A minibinder series against anaerobic dimethyl sulfoxide reductase chain B

The binder covers a surface of proline-rich loops and short helices on chain B of anaerobic dimethyl sulfoxide reductase from Haemophilus influenzae, where hydrophobic side chains mix with scattered charges. It is a 92-residue minibinder that lays its first and third helices across this patch. Nothing here was measured: the structures are predictions, and every binding outcome is inferred from them.

Target sequence: MEQYGFYFDSERCTGCKTCELACKDYKDLGTEVNFRRIYEYTGGQWNQQADGCWHQNIFAYYMSISCNHCADPACTKVCPTGAMHKNADGFVIVNEEICIGCRYCHMACPYDAPQYDAQKGHMTKCDGCYSRVKSGQKPICVDACPLRALDFAPIDELRTKYGTQASIAPLPPTDITQPNLVVKPNKYARLSGDTSGFLGNPREV

Starting binder: SWILRVLEYLLLRLRYLLGFGRAEARSSRQRRIAARMIRRVQKARRIVNEMRRIAARSTAPEEEVNRQLRPYLKRILRLLAEIMRLLEEFRQ

The two are predicted to dock like this:
């Protein structure tokens, strides 16, 4: 079985949210539910050097992130009914018929990928646009990006083409869930675990 | 244990949301909500560490160990639900 994953180019991304909005439109998501989200990571300050000159190291960059359909998903481990599971094609999927809406998967996922649908009373989540992928199309978020900062392909192909980097701040360490993700770092990227920055858009994520 | 790693990252994510290190801090309402979330994460970490000690010291069959651990898992799941509700309040 061939495992698919996402590629994200943090150097190209401008934070325009086209991918996020296309996903919401395609999946008919309510106003409070987002599968793909844009994180703005920012930090730095003005510093005076020993010679009296001022320098700045202020930075900002964006991460577009959704479910990574992880190799070791925390969301499946905490699901009490088995509703959250990885299917035979390697997609992490919610069986809405047996989900009890406890939200534990949201708390366990370091990417916040599972979302609660209050109208239906169960969890929902990015499904990798499974039906599109099975018909030979790309996920809607990939097709929608005007800067071509996203791709979705067999993860081994992505790693061969772009390398194995799968996290920059504000993302978690990759060893928690083994995400099927490749990230091209922005020129200002900080390592996962960085404490020098913060989210510039905390109400949007 | 992966649970402890998730809890450690949750604390870092809260740091990012609160903007620790900014000159202008969050509202006092948001800070109080965040403090409540942090305390619950830390309580969950202590419970996980107790579960690890029980499992490491036990010579009992796996089924008996799992029975001993069930109340602790229930407490962790309750704390996670409380943290989720607090996060919803924080975003309002």
């Amino acid at each position: 079985m061939e495992q698919y994953g996402f590629y994200f180019d943090s150097e190209r991304c401008t934070g325009c949210k086209t991918c996020e909005l296309a996903c919401k439109d395609y999946k008919d998501l309510g106003t409070e539910v987002n599968f793909r989200r844009i994180y703005e990571y920012t930090g730095g300050q003005w510093n005076q050097q020993a010679d009296g000159c001022w320098h700045q190291n202020i930075f900002a960059y964006y991460m577009s992130i959704s479910c990574n359909h992880c190799a070791d998903p925390a969301c499946t481990k905490v699901c009490p009914t088995g509703a959250m599971h990885k299917n035979a094609d390697g997609f992490v999927i919610v069986n809405e018929e047996i989900c009890i809406g406890c939200r534990y998967c949201h708390m366990a996922c370091p990417y916040d990928a599972p979302q609660y649908d209050a109208q239906k009373g169960h969890m929902t989540k990015c499904d990798g646009c499974y039906s599109r992928v099975k018909s030979g199309q790309k996920p809607i978020c990939v097709d929608a990006c005007p800067l071509r900062a996203l791709d979705f392909a067999p993860i081994d192909e992505l790693r061969t083409k772009y390398g194995t980097q799968a996290s920059i701040a504000p993302l978690p360490p990759t060893d928690i869930t083994q995400p099927n993700l490749v990230v091209k770092p922005n020129k200002y990227a900080r390592l996962s675990g960085d404490t020098s920055g913060f989210l510039g858009n905390p109400r949007e994520v | 244990s992966w649970i402890l790693r998730v809890l450690e990252y949750l604390l870092l994510r809260l740091r990012y949301l609160l903007g620790f290190g900014r000159a202008e801090a969050r509202s006092s309402r948001q800070r109080r909500i965040a403090a409540r979330m942090i305390r619950r994460v830390q309580k969950a970490r202590r419970i996980v560490n107790e579960m690890r000690r029980i499992a490491a010291r036990s010579t009992a069959p796996e089924e008996e160990v799992n029975r001993q651990l069930r109340p602790y898992l229930k407490r962790i799941l309750r704390l996670l639900a409380e943290i989720m509700r607090l996060l919803e309040e924080f975003r309002q």

Each mutant changes the working design, meaning the best binder so far, and is compared with it.

W2->M + K74->A ranks slightly better, and both changes are kept. At the start of helix 1, the tryptophan lies against target A74, K77 and V78; the more flexible methionine gives up V78 but reaches target D72 and I176. Binder position 74 makes no lasting contact either way, though its share of the gain cannot be separated.

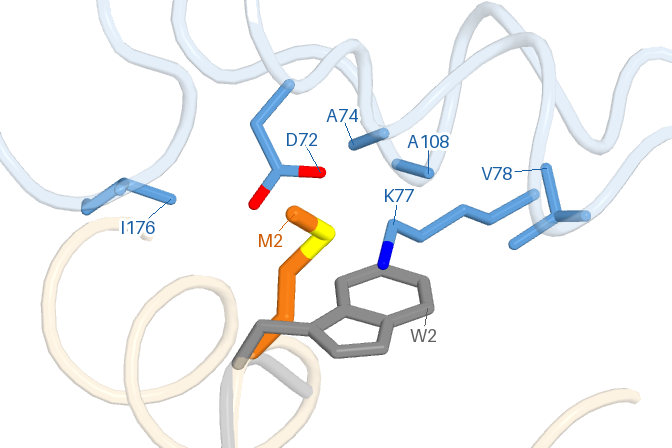
W2->M, with the old side chain gray, the new one orange, and target residues including D72, A74, K77 and I176 blue. Only one of the repeated predictions is pictured each time, with dashes for its possible hydrogen bonds; the discussion ignores those that don't recur across predictions.

R15->M + R22->L leaves predicted affinity about level and is not kept. These helix 1 arginines touch target T195 and F198 respectively, and neither replacement holds on. Their contacts seem dispensable, perhaps because binder A23 takes over at target F198.

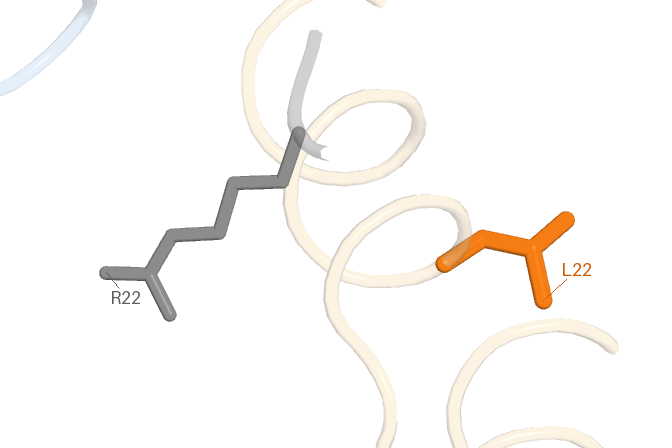
R22->L, with the old binder laid onto the new pose and no target residue near enough to draw.

Y9->V + R15->T + M84->Y ranks far worse, and the binder can no longer be placed reliably. Its Y9 ring had rested on target P110, L171 and P172, its R15 on target T195, and its M84 on target H106 and M107. A short, branched valine probably cannot replace the ring, but any of the changes could contribute.

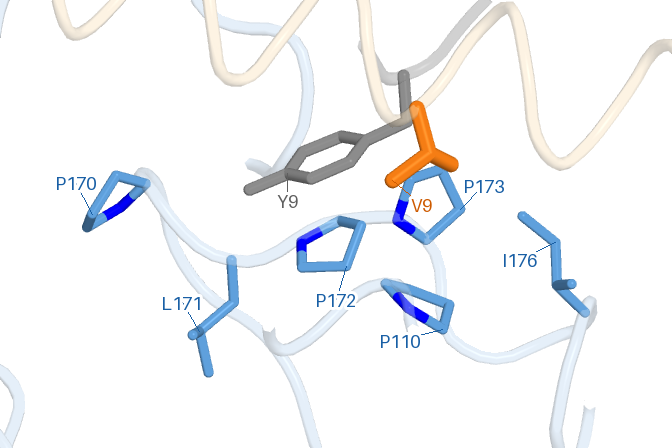
Y9->V beside target P110, P170, L171 and P172.

L17->R + L80->R is predicted to bind more weakly. Binder R17 trades the leucine's contact with target L199 for a salt bridge to target D112 and backbone hydrogen bonds, while binder R80 stays against target M107. The new polar bonds may not repay the packing lost, which includes binder Y9 on target P110 and binder L77 on target Y104.

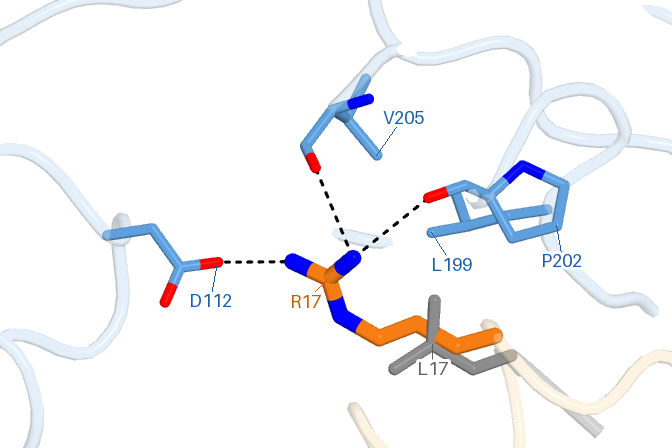
L17->R among target D112, L199, P202 and V205.

L77->M, in helix 3, ranks about the same and is set aside. The methionine keeps target Y104 and adds M107, but binder L80 and M84 lose their hold on that residue, so the packing seems merely redistributed.

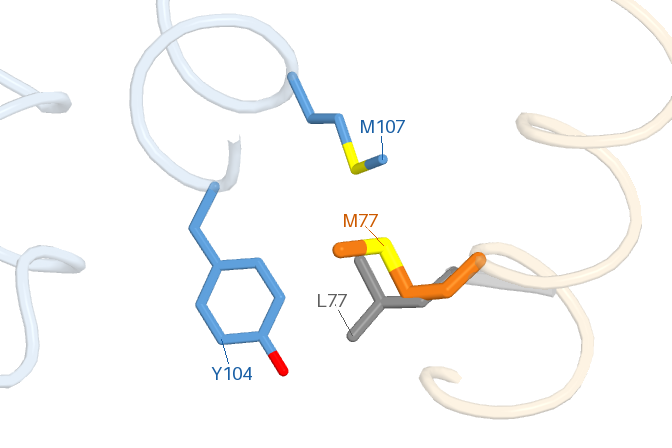
L77->M near target Y104 and M107, with the old binder laid onto the new pose.

With Y9->L + L77->A + R91->N, predicted affinity is far lower, and no dependable complex emerges. The changes remove the ring lying on the target prolines, trim the leucine facing target Y104, and shorten the side chain that bonds to the backbone of target V205. The damage cannot be assigned to any one of them.

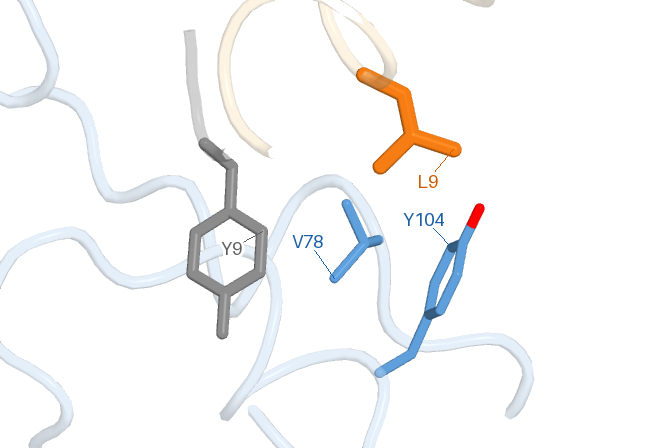
Y9->L, with the old binder laid onto the new pose and target V78 and Y104 drawn.

Y9->F ranks slightly better and joins the working design. Phenylalanine keeps the contacts with target P110, L171 and P172 while giving up the hydrogen bond to the backbone of target P170. Aromatic faces stack well on prolines, so the ring appears to do the work, and the hydroxyl may not repay the cost of shedding its water.

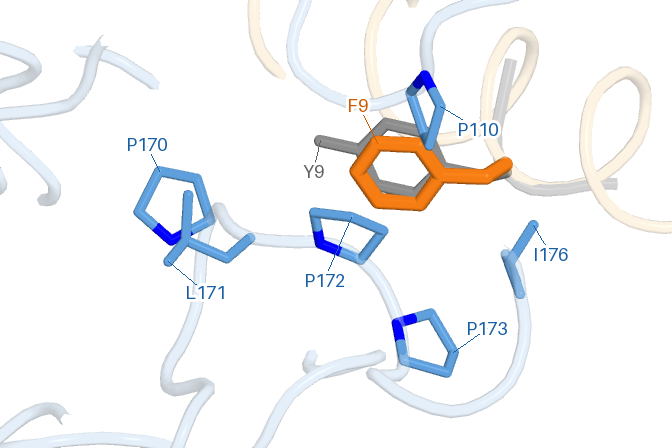
Y9->F beside target P110, P170, L171 and P172.

L77->M, now on the F9 background, makes no appreciable difference to the ranking, so leucine stays. Methionine settles against target M107, which the leucine only grazes, but binder M84 lets go of target H106, possibly offsetting the gain.

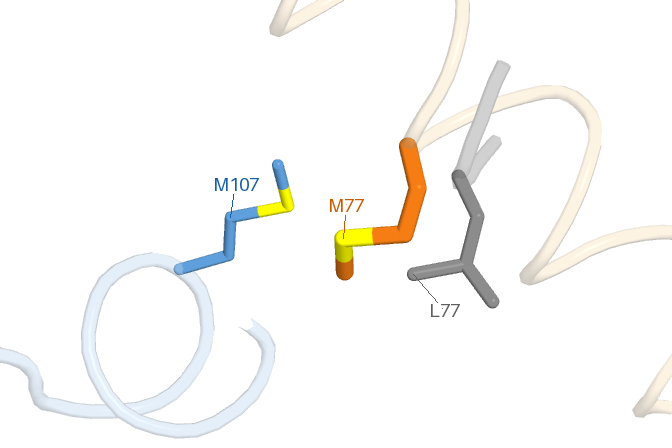
L77->M next to target M107.

E24->D is predicted to destabilize the complex. Neither side chain engages the target steadily, and the contact shifts elsewhere offer no clear explanation. Aspartate is a poorer helix former than glutamate, which could matter in helix 1.

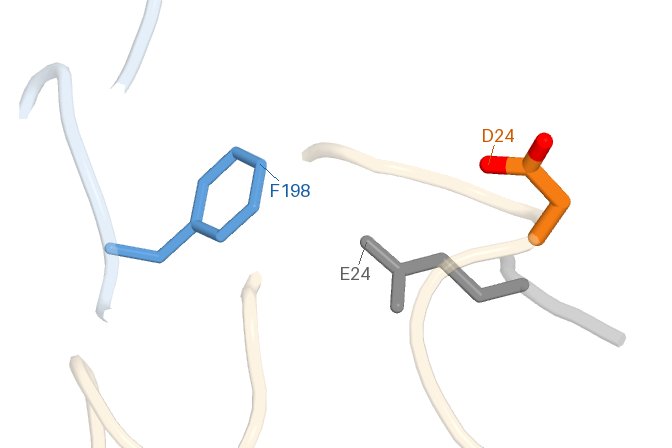
E24->D near target F198.

R91->G ranks far worse, leaving the binder's position uncertain. Near the end of helix 3, this arginine makes hydrogen bonds with target R203 and the backbone of V205. Glycine removes the side chain and may also fray the helix.

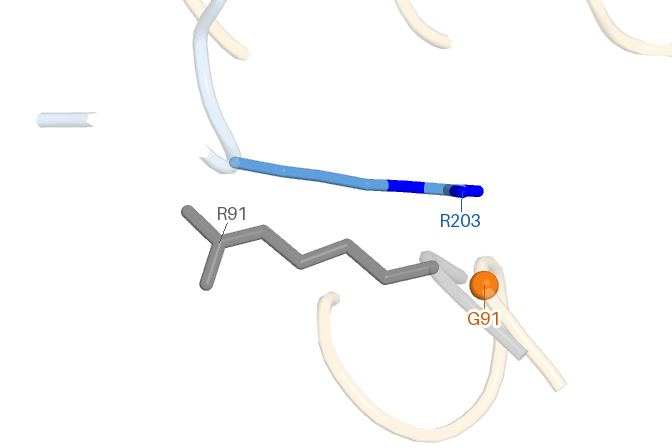
R91->G near target R203, with the old binder laid onto the new pose.

R13->F is predicted to bind far more weakly, with no convincing docked arrangement. From the middle of helix 1, the arginine forms a salt bridge with target D112 and bonds to the backbone of target C109 and P110. A rigid, nonpolar ring can do neither and may be too bulky for the site.

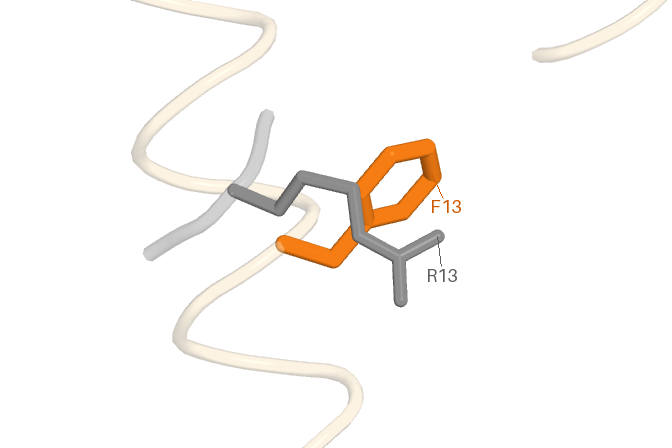
R13->F, with the old binder laid onto the new pose and no target residue within drawing range.

L17->Y ranks level with the working design and is not adopted. Tyrosine retains the leucine's contacts with target L199 and P202 and extends to V205, so there seems to be room for a ring but little reward for it.

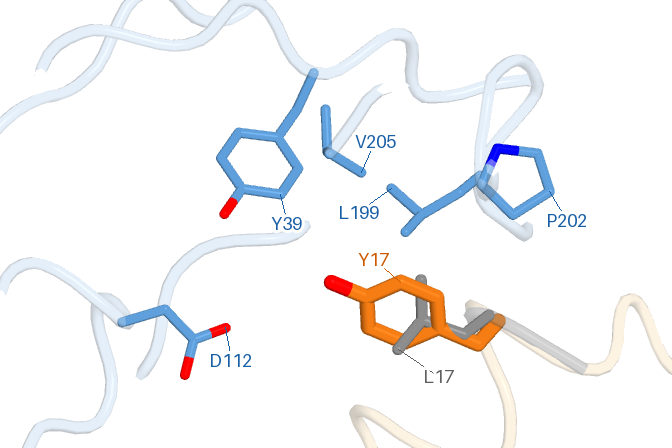
L17->Y among target residues including L199, P202 and V205.

I38->A + R70->M + L80->R ranks far better, and all three changes are carried forward. Where binder R70 had no stable partner, M70 nestles against target V78, Y104 and M107, a hydrophobic patch suited to its long, flexible side chain. Binder R80 swaps a glancing contact with target M107 for a salt bridge to target D112. Position 38, in the binder's second helix, stays off the interface. The two helix 3 changes are the likelier contributors, although neither is isolated. L80->R formed no such bridge earlier, when binder R17 paired with that aspartate.

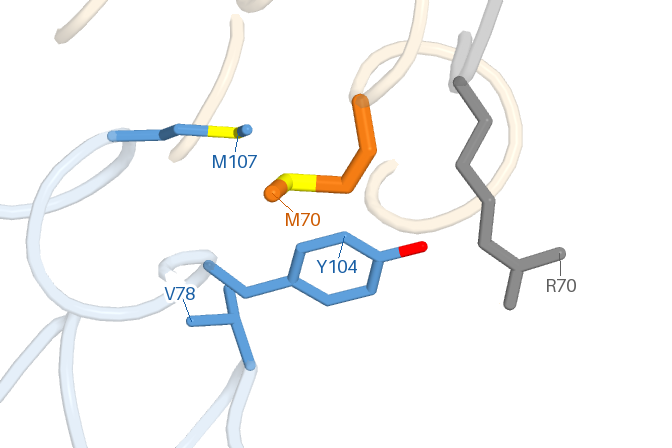
R70->M beside target V78, Y104 and M107, with the old binder laid onto the new pose.

M70->L + R80->H lowers predicted affinity. Leucine reaches only V78 of the target patch, and the shorter, mostly neutral histidine loses the bridge to target D112. This fits a need for reach on helix 3, without showing which loss matters more.

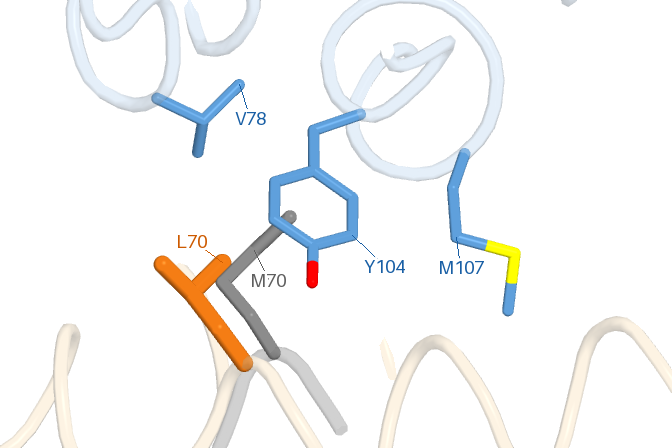
M70->L beside target V78, Y104 and M107.

L10->Y + R13->L comes out about even and is not kept. Binder L13 gives up the arginine's bonds to target Y39, D112 and P170. Binder Y10, however, lies against target M107, which the leucine only brushed, and bonds to the backbone of target H106, M107 and C109. One change may compensate for the other, and binder R80 still offers the aspartate a partner.

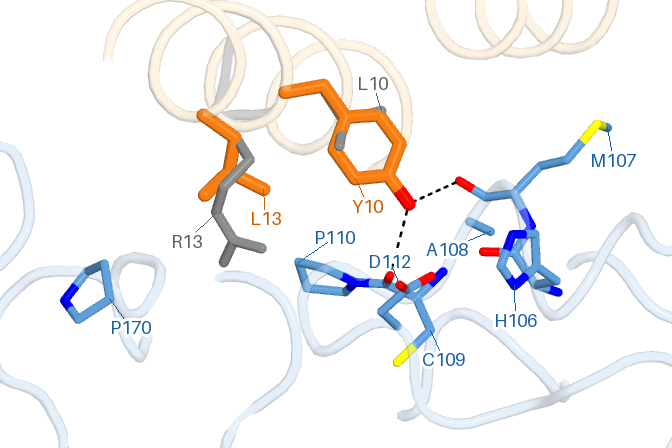
L10->Y + R13->L among target residues including H106, M107, C109, D112 and P170.

G21->A leaves the ranking essentially unchanged, and glycine remains. Alanine generally favors a helix, but neither residue makes sustained contact with the target from this spot in helix 1.

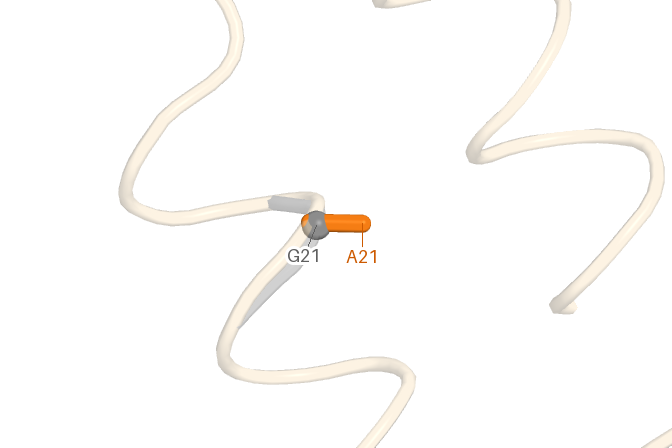
G21->A, with no target residue close enough to show.

For F9->Y + R91->L, predicted affinity is about the same, and the working design stands. The tyrosine restores the hydrogen bond to target P170. Leucine stays against target R203 and removes a close pairing of positive charges. Arginine therefore looks unnecessary at binder position 91 in this background, suggesting that glycine's problem was lost bulk or helix stability.

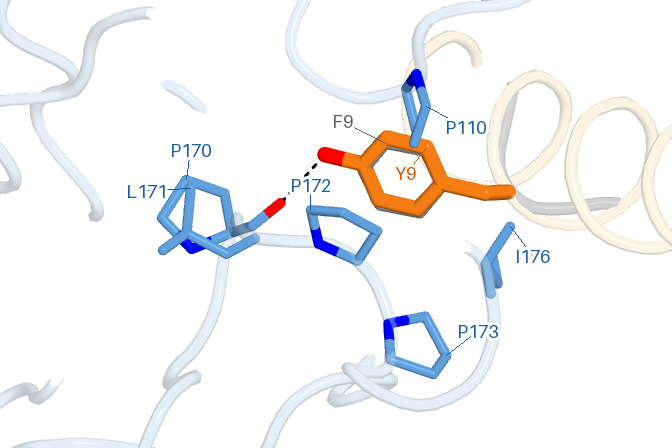
F9->Y beside target P110, P170, L171 and P172.

R13->K + F20->Y ranks no better or worse and is left behind. Lysine preserves the salt bridge to target D112 without the arginine's hydrogen bonds to target Y39 and P170, which suggests those bonds are secondary. Either ring at binder position 20 covers target F198, G200 and P202.

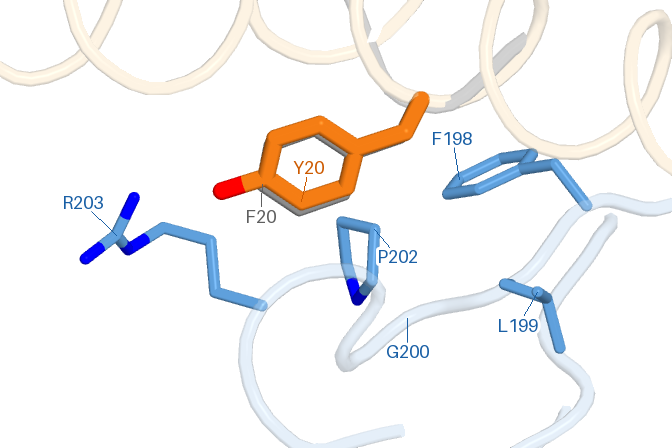
F20->Y among target residues including F198, G200 and P202.

M84->V is neutral in the ranking and is not taken up. By now this helix 3 methionine only skims target P202, R203 and V205, so little seems to be lost when valine falls short of them.

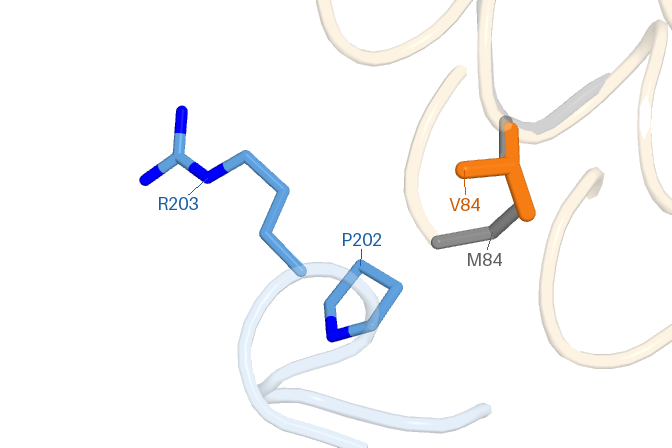
M84->V near target P202 and R203.

The best design of the series carries W2->M + Y9->F + I38->A + R70->M + K74->A + L80->R. It ranks far better than the start, and its interface is predicted with confidence.

Final binder: SMILRVLEFLLLRLRYLLGFGRAEARSSRQRRIAARMARRVQKARRIVNEMRRIAARSTAPEEEVNRQLMPYLARILRLRAEIMRLLEEFRQ

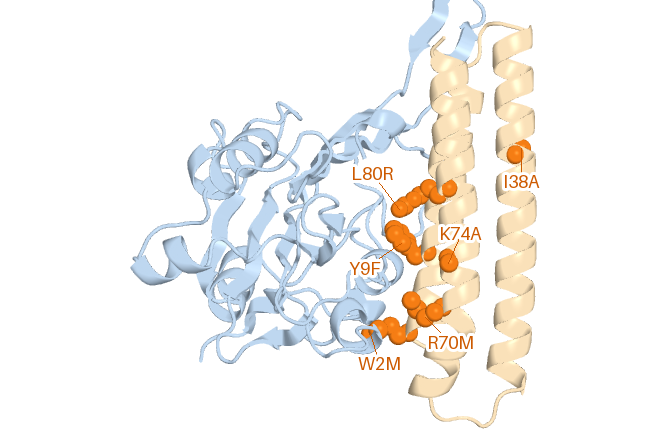
The whole final complex, with the target pale blue, the binder pale orange, and side chains that differ from the start as orange spheres.

On helix 1 of the binder, the predictions favor an aromatic ring at position 9 against target P110, L171 and P172, with phenylalanine at most slightly ahead of tyrosine. Arginine or lysine suits position 13, facing target D112; leucine is tolerated there in the one mutant that also carries Y10. Methionine fits at 2, leucine or tyrosine at 17, and phenylalanine or tyrosine at 20. Binder Y16 lies against target Y41 and the loop around F198, and binder R5 pairs with target D175, but neither is varied, so their importance is inferred from contacts alone.

On helix 3, the predictions favor a long hydrophobic side chain at 70, spanning target V78, Y104 and M107, together with an arginine at 80 that reaches target D112. Binder positions 77 and 84 accept the modest hydrophobic swaps tried, and 91 takes arginine or leucine. The changes to avoid are phenylalanine at 13, glycine at 91 and aspartate at 24. Aliphatic residues at 9, arginine at 17, and leucine at 70 with histidine at 80 also look unfavorable, though that evidence comes only from combined changes.